Mutating an antibody Fv against a plasmid stabilization system protein

The target is a plasmid stabilization system protein from unclassified Candidatus Peregrinibacteria, or possibly one domain of it.

Target sequence: MDKIQKFLLKLNTANRITLLEALNDVKALNLEKYDIKQLQGFRSIFRLRKGKIRIIFRKDGDIGTLLDISYRKDAYRK

Starting Fv, with heavy and light chains each numbered sequentially: VH: EVQLVESGGGLVQPGGSLRLSCAASEFTLSNAKMSWVRQAPGKGLEWVSVIYEFDVTKYADSVKGRFTISRDSSKNTLYLQMNSLRAEDTAVYYCARHGLGRGLGYWGQGTLVTVSS VL: DIQMTQPPSPLFASVGDRVTITCRASQSILKFLAWYQQKPGKAPKLLIYKASNLQSGVPSRFSGSGSETEFTLTISSLQPDDFATYYCQQYFSLPLTFGQGTKVEIK

A model of the two together, with the target as the first chain:
Amino acid sequence: MDKIQKFLLKLNTANRITLLEALNDVKALNLEKYDIKQLQGFRSIFRLRKGKIRIIFRKDGDIGTLLDISYRKDAYRK
Amino acid sequence: EVQLVESGGGLVQPGGSLRLSCAASEFTLSNAKMSWVRQAPGKGLEWVSVIYEFDVTKYADSVKGRFTISRDSSKNTLYLQMNSLRAEDTAVYYCARHGLGRGLGYWGQGTLVTVSS
Amino acid sequence: DIQMTQPPSPLFASVGDRVTITCRASQSILKFLAWYQQKPGKAPKLLIYKASNLQSGVPSRFSGSGSETEFTLTISSLQPDDFATYYCQQYFSLPLTFGQGTKVEIK
């Protein structure tokens, strides 16, 4: 909410749309157009990569739960 | 049940302005991804504009710079401000809600805009 | 922009027929395709999303298939309520684009 809004302020319009589409796709687990990797040591936590944007999420049955967003070089180590 | 009701359509001269409203019920509009879609008489469907969370917007090239999508959370209402109207803008205008990971799941009944001299 | 192409209208059919409507995208849209039904004077109604998923409340005689660039909507046994115009629509990328529609008319 505030974290997502603050992150959006750092992006140009095209990247804002890219982020918002990716967040929608994560929530619906529509992951086919993204570079997805499971985080090492976690069975249900994944990283989505689109350009410089990284989204960390957990699969909860048929829905995705957002855990974090960041730029690629600022992504969490795990 | 989700309901969307458009209003504000009518007859307007070329170069004129008109504001369409879309009143939403049974959901909170401020957190929804919403679009305007239009249909010229006897023609197919054309996407016009989208508004995302945090009021990030995008427009079809045919209306960019002339139309503005917005919303008022206190009234749970979506708007389309249409300026510098042209004959080719004549259409029924629908507001629609995007489903999560889906197409346009909920549509209003539409409001007719006629641009004619 | 991604162009969506549907076969020319009208498509004539009788009650009980198996009806197949095709839709082609000018480039891959994966499975980000929706089908809508529209009757005269009414708003479109979502039938199918993500190419093959049936929207809640839509009769099971409707089904969708396809991926990438080639998609079909099938009505397994046409009913009187199914005479309408059907639009495909991609939601892979902006601008959102629709096919021109396929009208199913009584033979």

Every structure and effect described here comes from computational prediction, and none has been measured.

The starting design is the first baseline. Its heavy V56 rests against target R16 and L20, while light L94 only grazes target I17. After heavy V56->E + light L94->F, how well is the Fv predicted to bind? Probably far less well than before. The variant has no reliable pose, so its contacts cannot be read. A charge beside L20 or a bulky ring near I17 could be responsible, and the baseline keeps neither mutation.

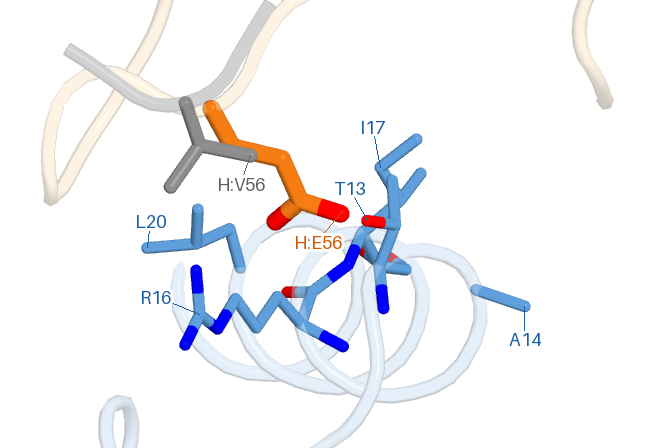
Heavy V56->E, overlaid on the baseline pose near target R16, I17 and L20, with the old side chain gray, the new one orange and target residues blue. The close-ups each come from a single predicted structure, whose polar contacts are dashed; the text goes by what most predictions agree on, which may be fewer bonds.

Heavy Y52 lies against target I17, L20 and E21 and hydrogen-bonds to E21. Is the predicted effect of heavy Y52->A on affinity enhancing, neutral or detrimental? Strongly detrimental, and the tyrosine stays. No dependable pose emerges. Alanine lacks both the ring that covers this stretch of helix and the hydroxyl that can pair with the glutamate, which probably explains the loss.

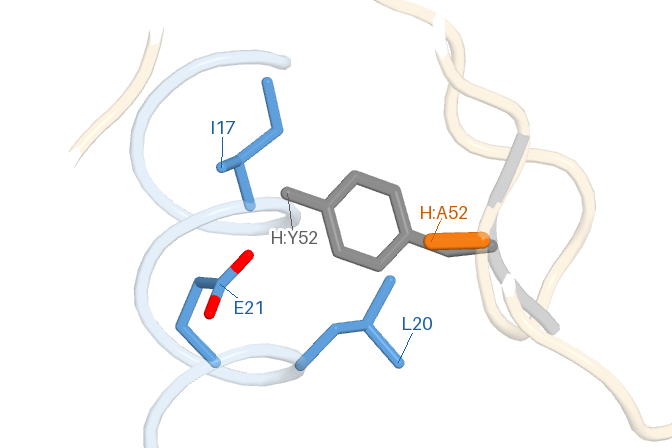
Heavy Y52->A, overlaid on the baseline pose beside target I17, L20 and E21.

Heavy G101, in CDR-H3, makes a backbone hydrogen bond to target N30. Is the heavy G101->Y variant predicted to bind more strongly? No, it appears to bind much more weakly and is set aside. Its placement on the target is uncertain. Glycine fits tight spaces and allows unusual backbone angles, so a large ring may crowd the site or reshape the loop.

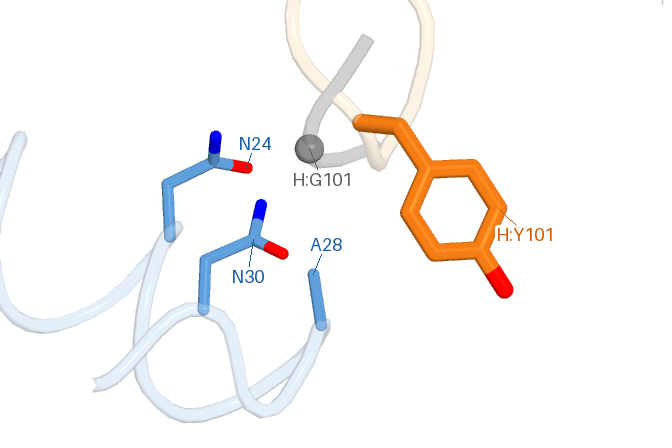
Heavy G101->Y with target N24, A28 and N30.

Heavy Y52 still covers target I17 and L20 and bonds to E21. Would heavy Y52->R help or hurt the modelled interaction? It hurts badly, leaving no trustworthy pose, and the baseline is unchanged. Arginine could in principle pair with E21, but it is a poor substitute for a ring against two hydrophobic residues. Together with the alanine result, this suggests that the site needs the tyrosine's shape.

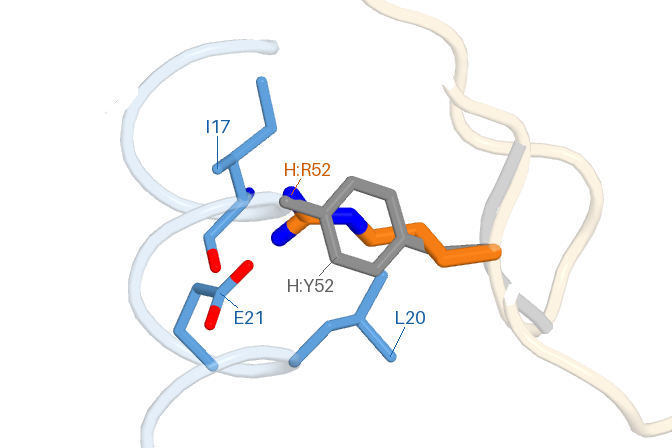
Heavy Y52->R, overlaid on the baseline pose beside target I17, L20 and E21.

Heavy F54, in CDR-H2, sits against target I4, Q5 and L8. How would heavy F54->Y change predicted engagement with the target? It strengthens engagement, and this variant becomes the baseline. The ring keeps those contacts and now also touches target D2, forming a hydrogen bond with it. The added hydroxyl seems to reach a polar partner at the edge of the patch without sacrificing hydrophobic packing.

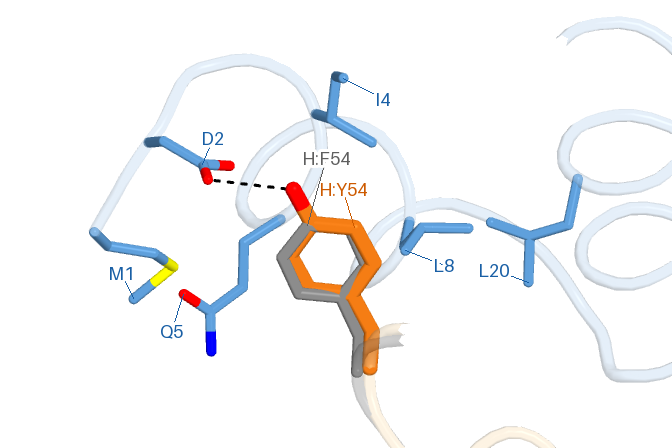
Heavy F54->Y with target D2, I4, Q5, L8 and L20.

Heavy L100 contacts target N24, K27 and A28, and light F32 contacts target N30 and K33. Does heavy L100->V + light F32->Y help or harm predicted binding? It helps, and both mutations enter the baseline. The shorter heavy V100 retains only K27. Light Y32 lies against target D25 and K33 and hydrogen-bonds to D25 and the backbone of N30. These new bonds are a plausible source of the gain, although this step cannot separate the two mutations.

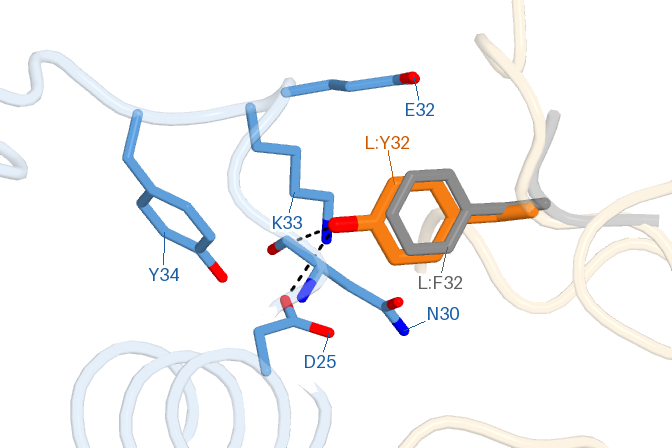
Light F32->Y with target D25, N30, E32, K33 and Y34.

Heavy V100 now leans on target K27, and light K31 just brushes target E32. After heavy V100->L + light K31->R, how well is the Fv expected to bind? Probably far less well, so neither mutation is kept. The pose shifts, with heavy L100 meeting target A28 and light R31 finding no stable partner. Light Y32 loses its hold on target D25, and light K50 loses its hydrogen bond to target N30. Those indirect losses may account for the drop, but either mutation could have caused them.

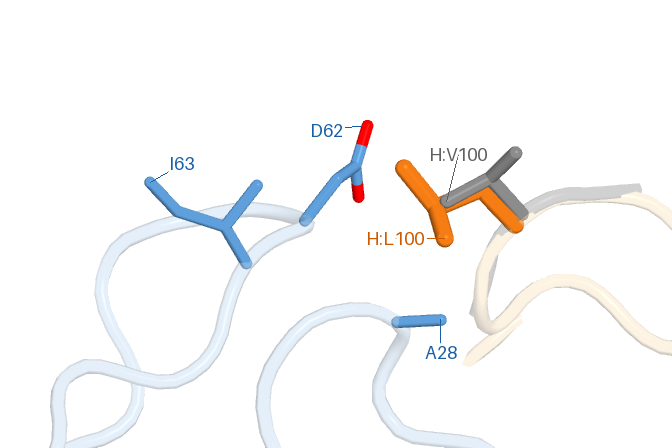
Heavy V100->L near target A28, D62 and I63, with the old binder overlaid on the new pose.

Light K31 grazes target E32, while light Y32 bonds to target D25 and the N30 backbone. How should the predicted effect of light K31->R + light Y32->F on affinity be classed? As strongly detrimental, and the baseline stands. Light R31 still only skims E32. Light F32 rests on target N30 and K33 without the tyrosine's hydrogen bonds. The missing hydroxyl probably costs something, though the arginine may contribute as well.

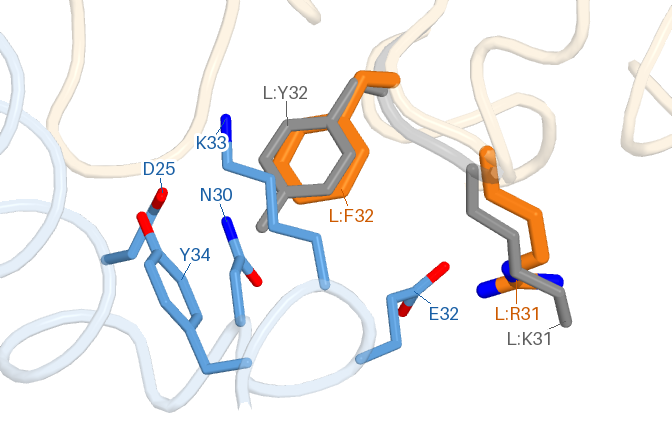
Light K31->R + light Y32->F with target D25, N30, E32, K33 and Y34.

Heavy R102 has no lasting contact with the target, and light K31 has only its faint one with target E32. Is heavy R102->K + light K31->R predicted to bind more strongly? No, it appears far weaker and is dropped. The variant cannot be placed with confidence. Both mutations preserve positive charge at positions that hardly meet the target, so the contacts offer no explanation.

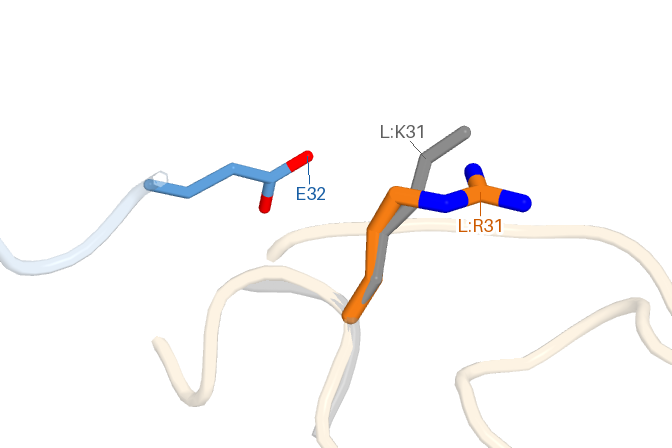
Light K31->R, overlaid on the baseline pose near target E32.

Light K31 sits at the fringe of the interface, next to target E32. Would light K31->R alone help or hurt the predicted interaction? It hurts severely, again with no reliable pose, and the lysine stays. This mutation is therefore enough for a large loss and may explain much of the previous three results. The lysine's slight contact does not reveal why. Even a conservative mutation at the edge of an interface needs its own test.

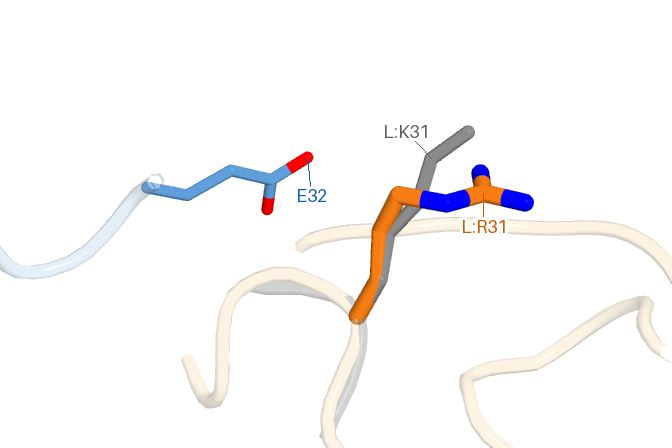
Light K31->R as a single mutation, overlaid on the baseline pose near target E32.

Heavy Y54 spans target D2, I4, Q5 and L8, and the backbone of heavy G101 now bonds to target N24 and N30. How would heavy Y54->Q + heavy G101->E change modelled engagement? It weakens engagement greatly, and both mutations are discarded. No convincing pose is found. Glutamine gives up the aromatic surface, while glutamate adds bulk and charge where tyrosine was already poorly tolerated. Either could be enough.

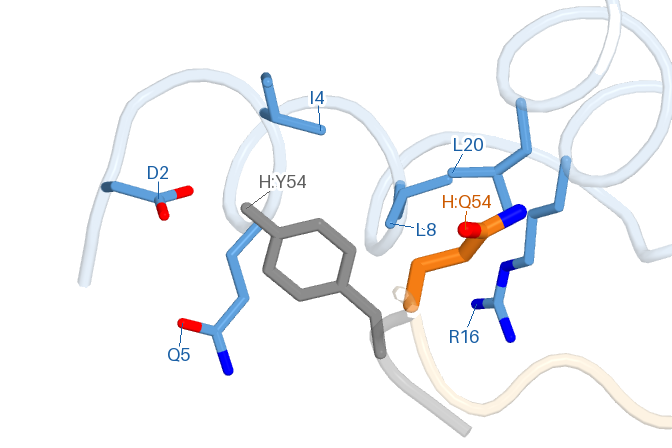
Heavy Y54->Q, overlaid on the baseline pose near target D2, I4, Q5, L8, R16 and L20.

Light Y32 touches target D25 and K33 and hydrogen-bonds to D25 and the N30 backbone. Does light Y32->F by itself help or harm predicted binding? It harms it, though less than when paired with light K31->R, and the tyrosine is retained. The phenylalanine contacts target N30 and K33 but makes neither bond, and light L94 slips off target I17. Since only a hydroxyl is removed, that group likely contributed to the earlier gain from heavy L100->V + light F32->Y.

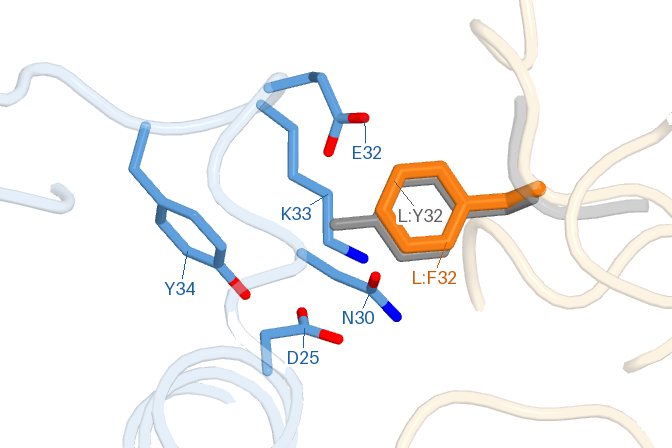
Light Y32->F with target D25, N30, E32, K33 and Y34.

Heavy R102 makes no consistent contact with the target. After heavy R102->K alone, how well is the Fv predicted to bind? Probably about as well as before, so the baseline keeps its arginine. The lysine also stays clear of the target, which fits a position that accepts either basic residue. This points to light K31->R as the main cause of the loss when the two were combined.

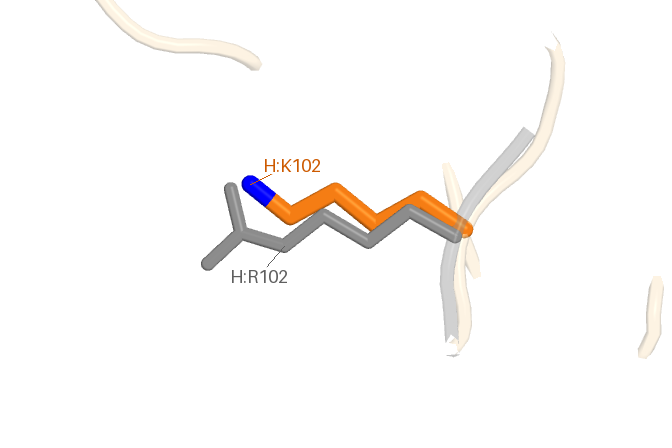
Heavy R102->K, with no target residue near enough to be drawn.

Heavy K33 forms a salt bridge with target E21, and light F92 lies against target K33, bonding to it through the backbone. Is heavy K33->Y + light F92->L predicted to be enhancing, neutral or detrimental for affinity? Strongly detrimental, and neither is adopted. Light L92 preserves the old contacts. Heavy Y33 touches target L20 and N24 and bonds to the L20 backbone, but the salt bridge is gone. Light Y32 also loses target D25, and light L30 loses target E32. The missing charge pair is a reasonable suspect, although neither mutation is tested alone.

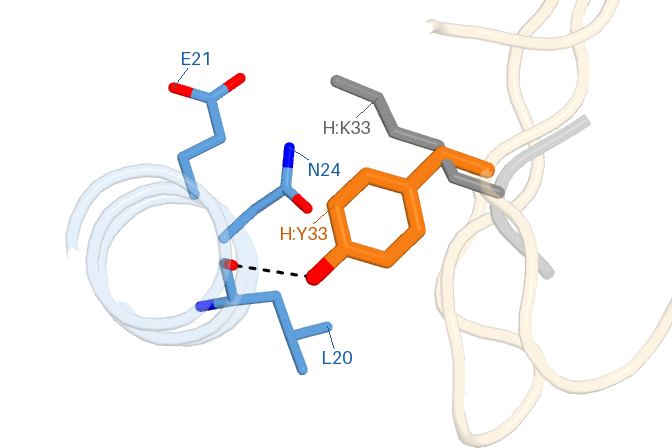
Heavy K33->Y with target L20, E21 and N24.

Heavy V56 rests on target R16 and L20, while heavy T57 has no regular target contact. Is heavy V56->E + heavy T57->V predicted to bind more strongly? No, it appears to bind far more weakly, and the baseline holds. Yet heavy E56 gains a salt bridge with R16 and touches R16, I17 and L20. Heavy V57 stays out of contact, heavy Y54 picks up target L20, and light L94 loses target I17. The cost of burying a charge beside hydrophobic residues may outweigh the new bridge. That would fit the first step too, but both variants with heavy E56 carry a second mutation.

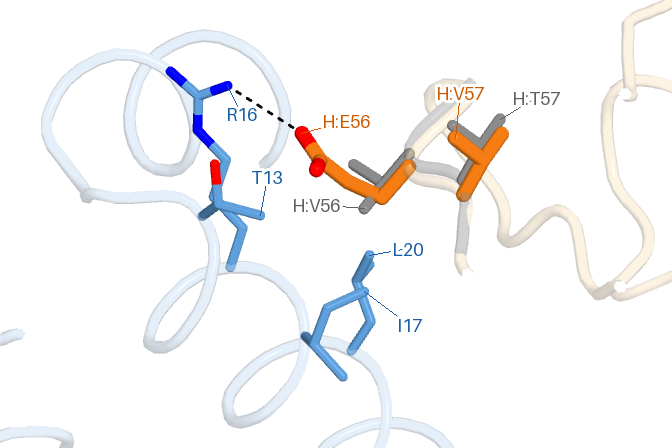
Heavy V56->E + heavy T57->V with target T13, R16, I17 and L20.

Heavy Y54 covers target I4, Q5 and L8 and hydrogen-bonds to target D2. Would heavy Y54->F help or hurt the computed interaction? It hurts, so the tyrosine remains. The phenylalanine keeps I4, Q5 and L8 but no longer reaches D2. This mirrors the earlier gain and supports the hydroxyl as its source.

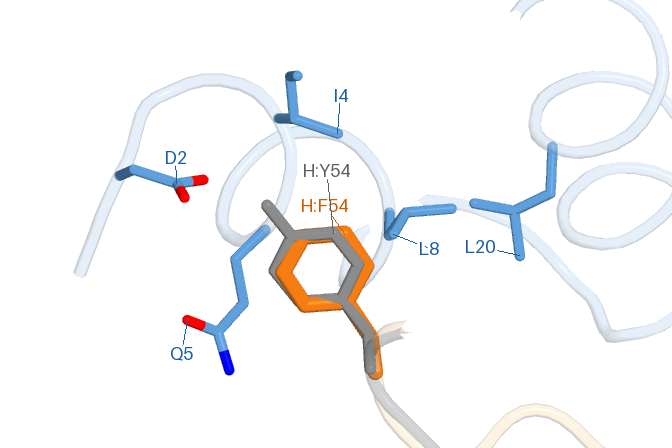
Heavy Y54->F with target D2, I4, Q5, L8 and L20.

The best design overall carries heavy F54->Y + heavy L100->V + light F32->Y. It is predicted to bind far better than the starting Fv, with moderate confidence in the modelled interface.

Final sequence: VH: EVQLVESGGGLVQPGGSLRLSCAASEFTLSNAKMSWVRQAPGKGLEWVSVIYEYDVTKYADSVKGRFTISRDSSKNTLYLQMNSLRAEDTAVYYCARHGVGRGLGYWGQGTLVTVSS VL: DIQMTQPPSPLFASVGDRVTITCRASQSILKYLAWYQQKPGKAPKLLIYKASNLQSGVPSRFSGSGSETEFTLTISSLQPDDFATYYCQQYFSLPLTFGQGTKVEIK

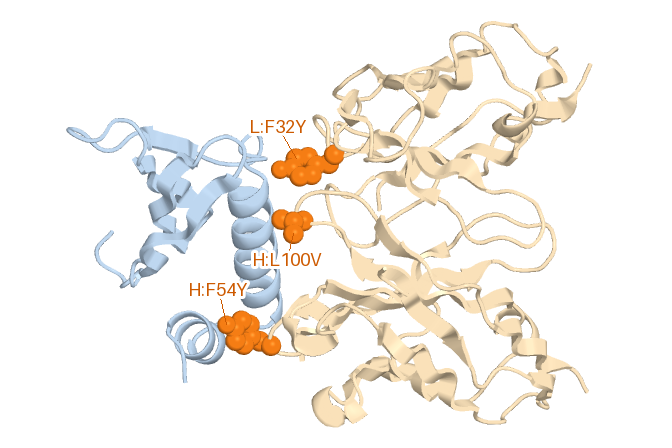
The whole final complex, with the target pale blue, the binder pale orange and the side chains that differ from the start as orange spheres.

For this target, the predictions favor tyrosines whose rings cover the surface while their hydroxyls reach an acidic residue. Heavy Y52 does this at target I17, L20 and E21, heavy Y54 at target I4, L8 and D2, and light Y32 at target K33 and D25. Single mutations support each of the three.

Around them, the favored design has a positive charge at heavy K33 facing target E21, small hydrophobic side chains at heavy V56 and V100, and glycine at heavy 101, whose backbone bonds to target N24 and N30. Light L30, K50 and F92 line the target loop from N30 to K33, and heavy K58 and light L94 meet target I17. Apart from the glycine, these choices rest on paired mutations or on contacts alone, so they are less certain.

The predictions argue against replacing heavy Y52 with alanine or arginine, removing the hydroxyl from heavy Y54 or light Y32, putting a bulky residue at heavy 101, and introducing light K31->R. More tentatively, they disfavor a negative charge at heavy 56 and the loss of the salt bridge to target E21.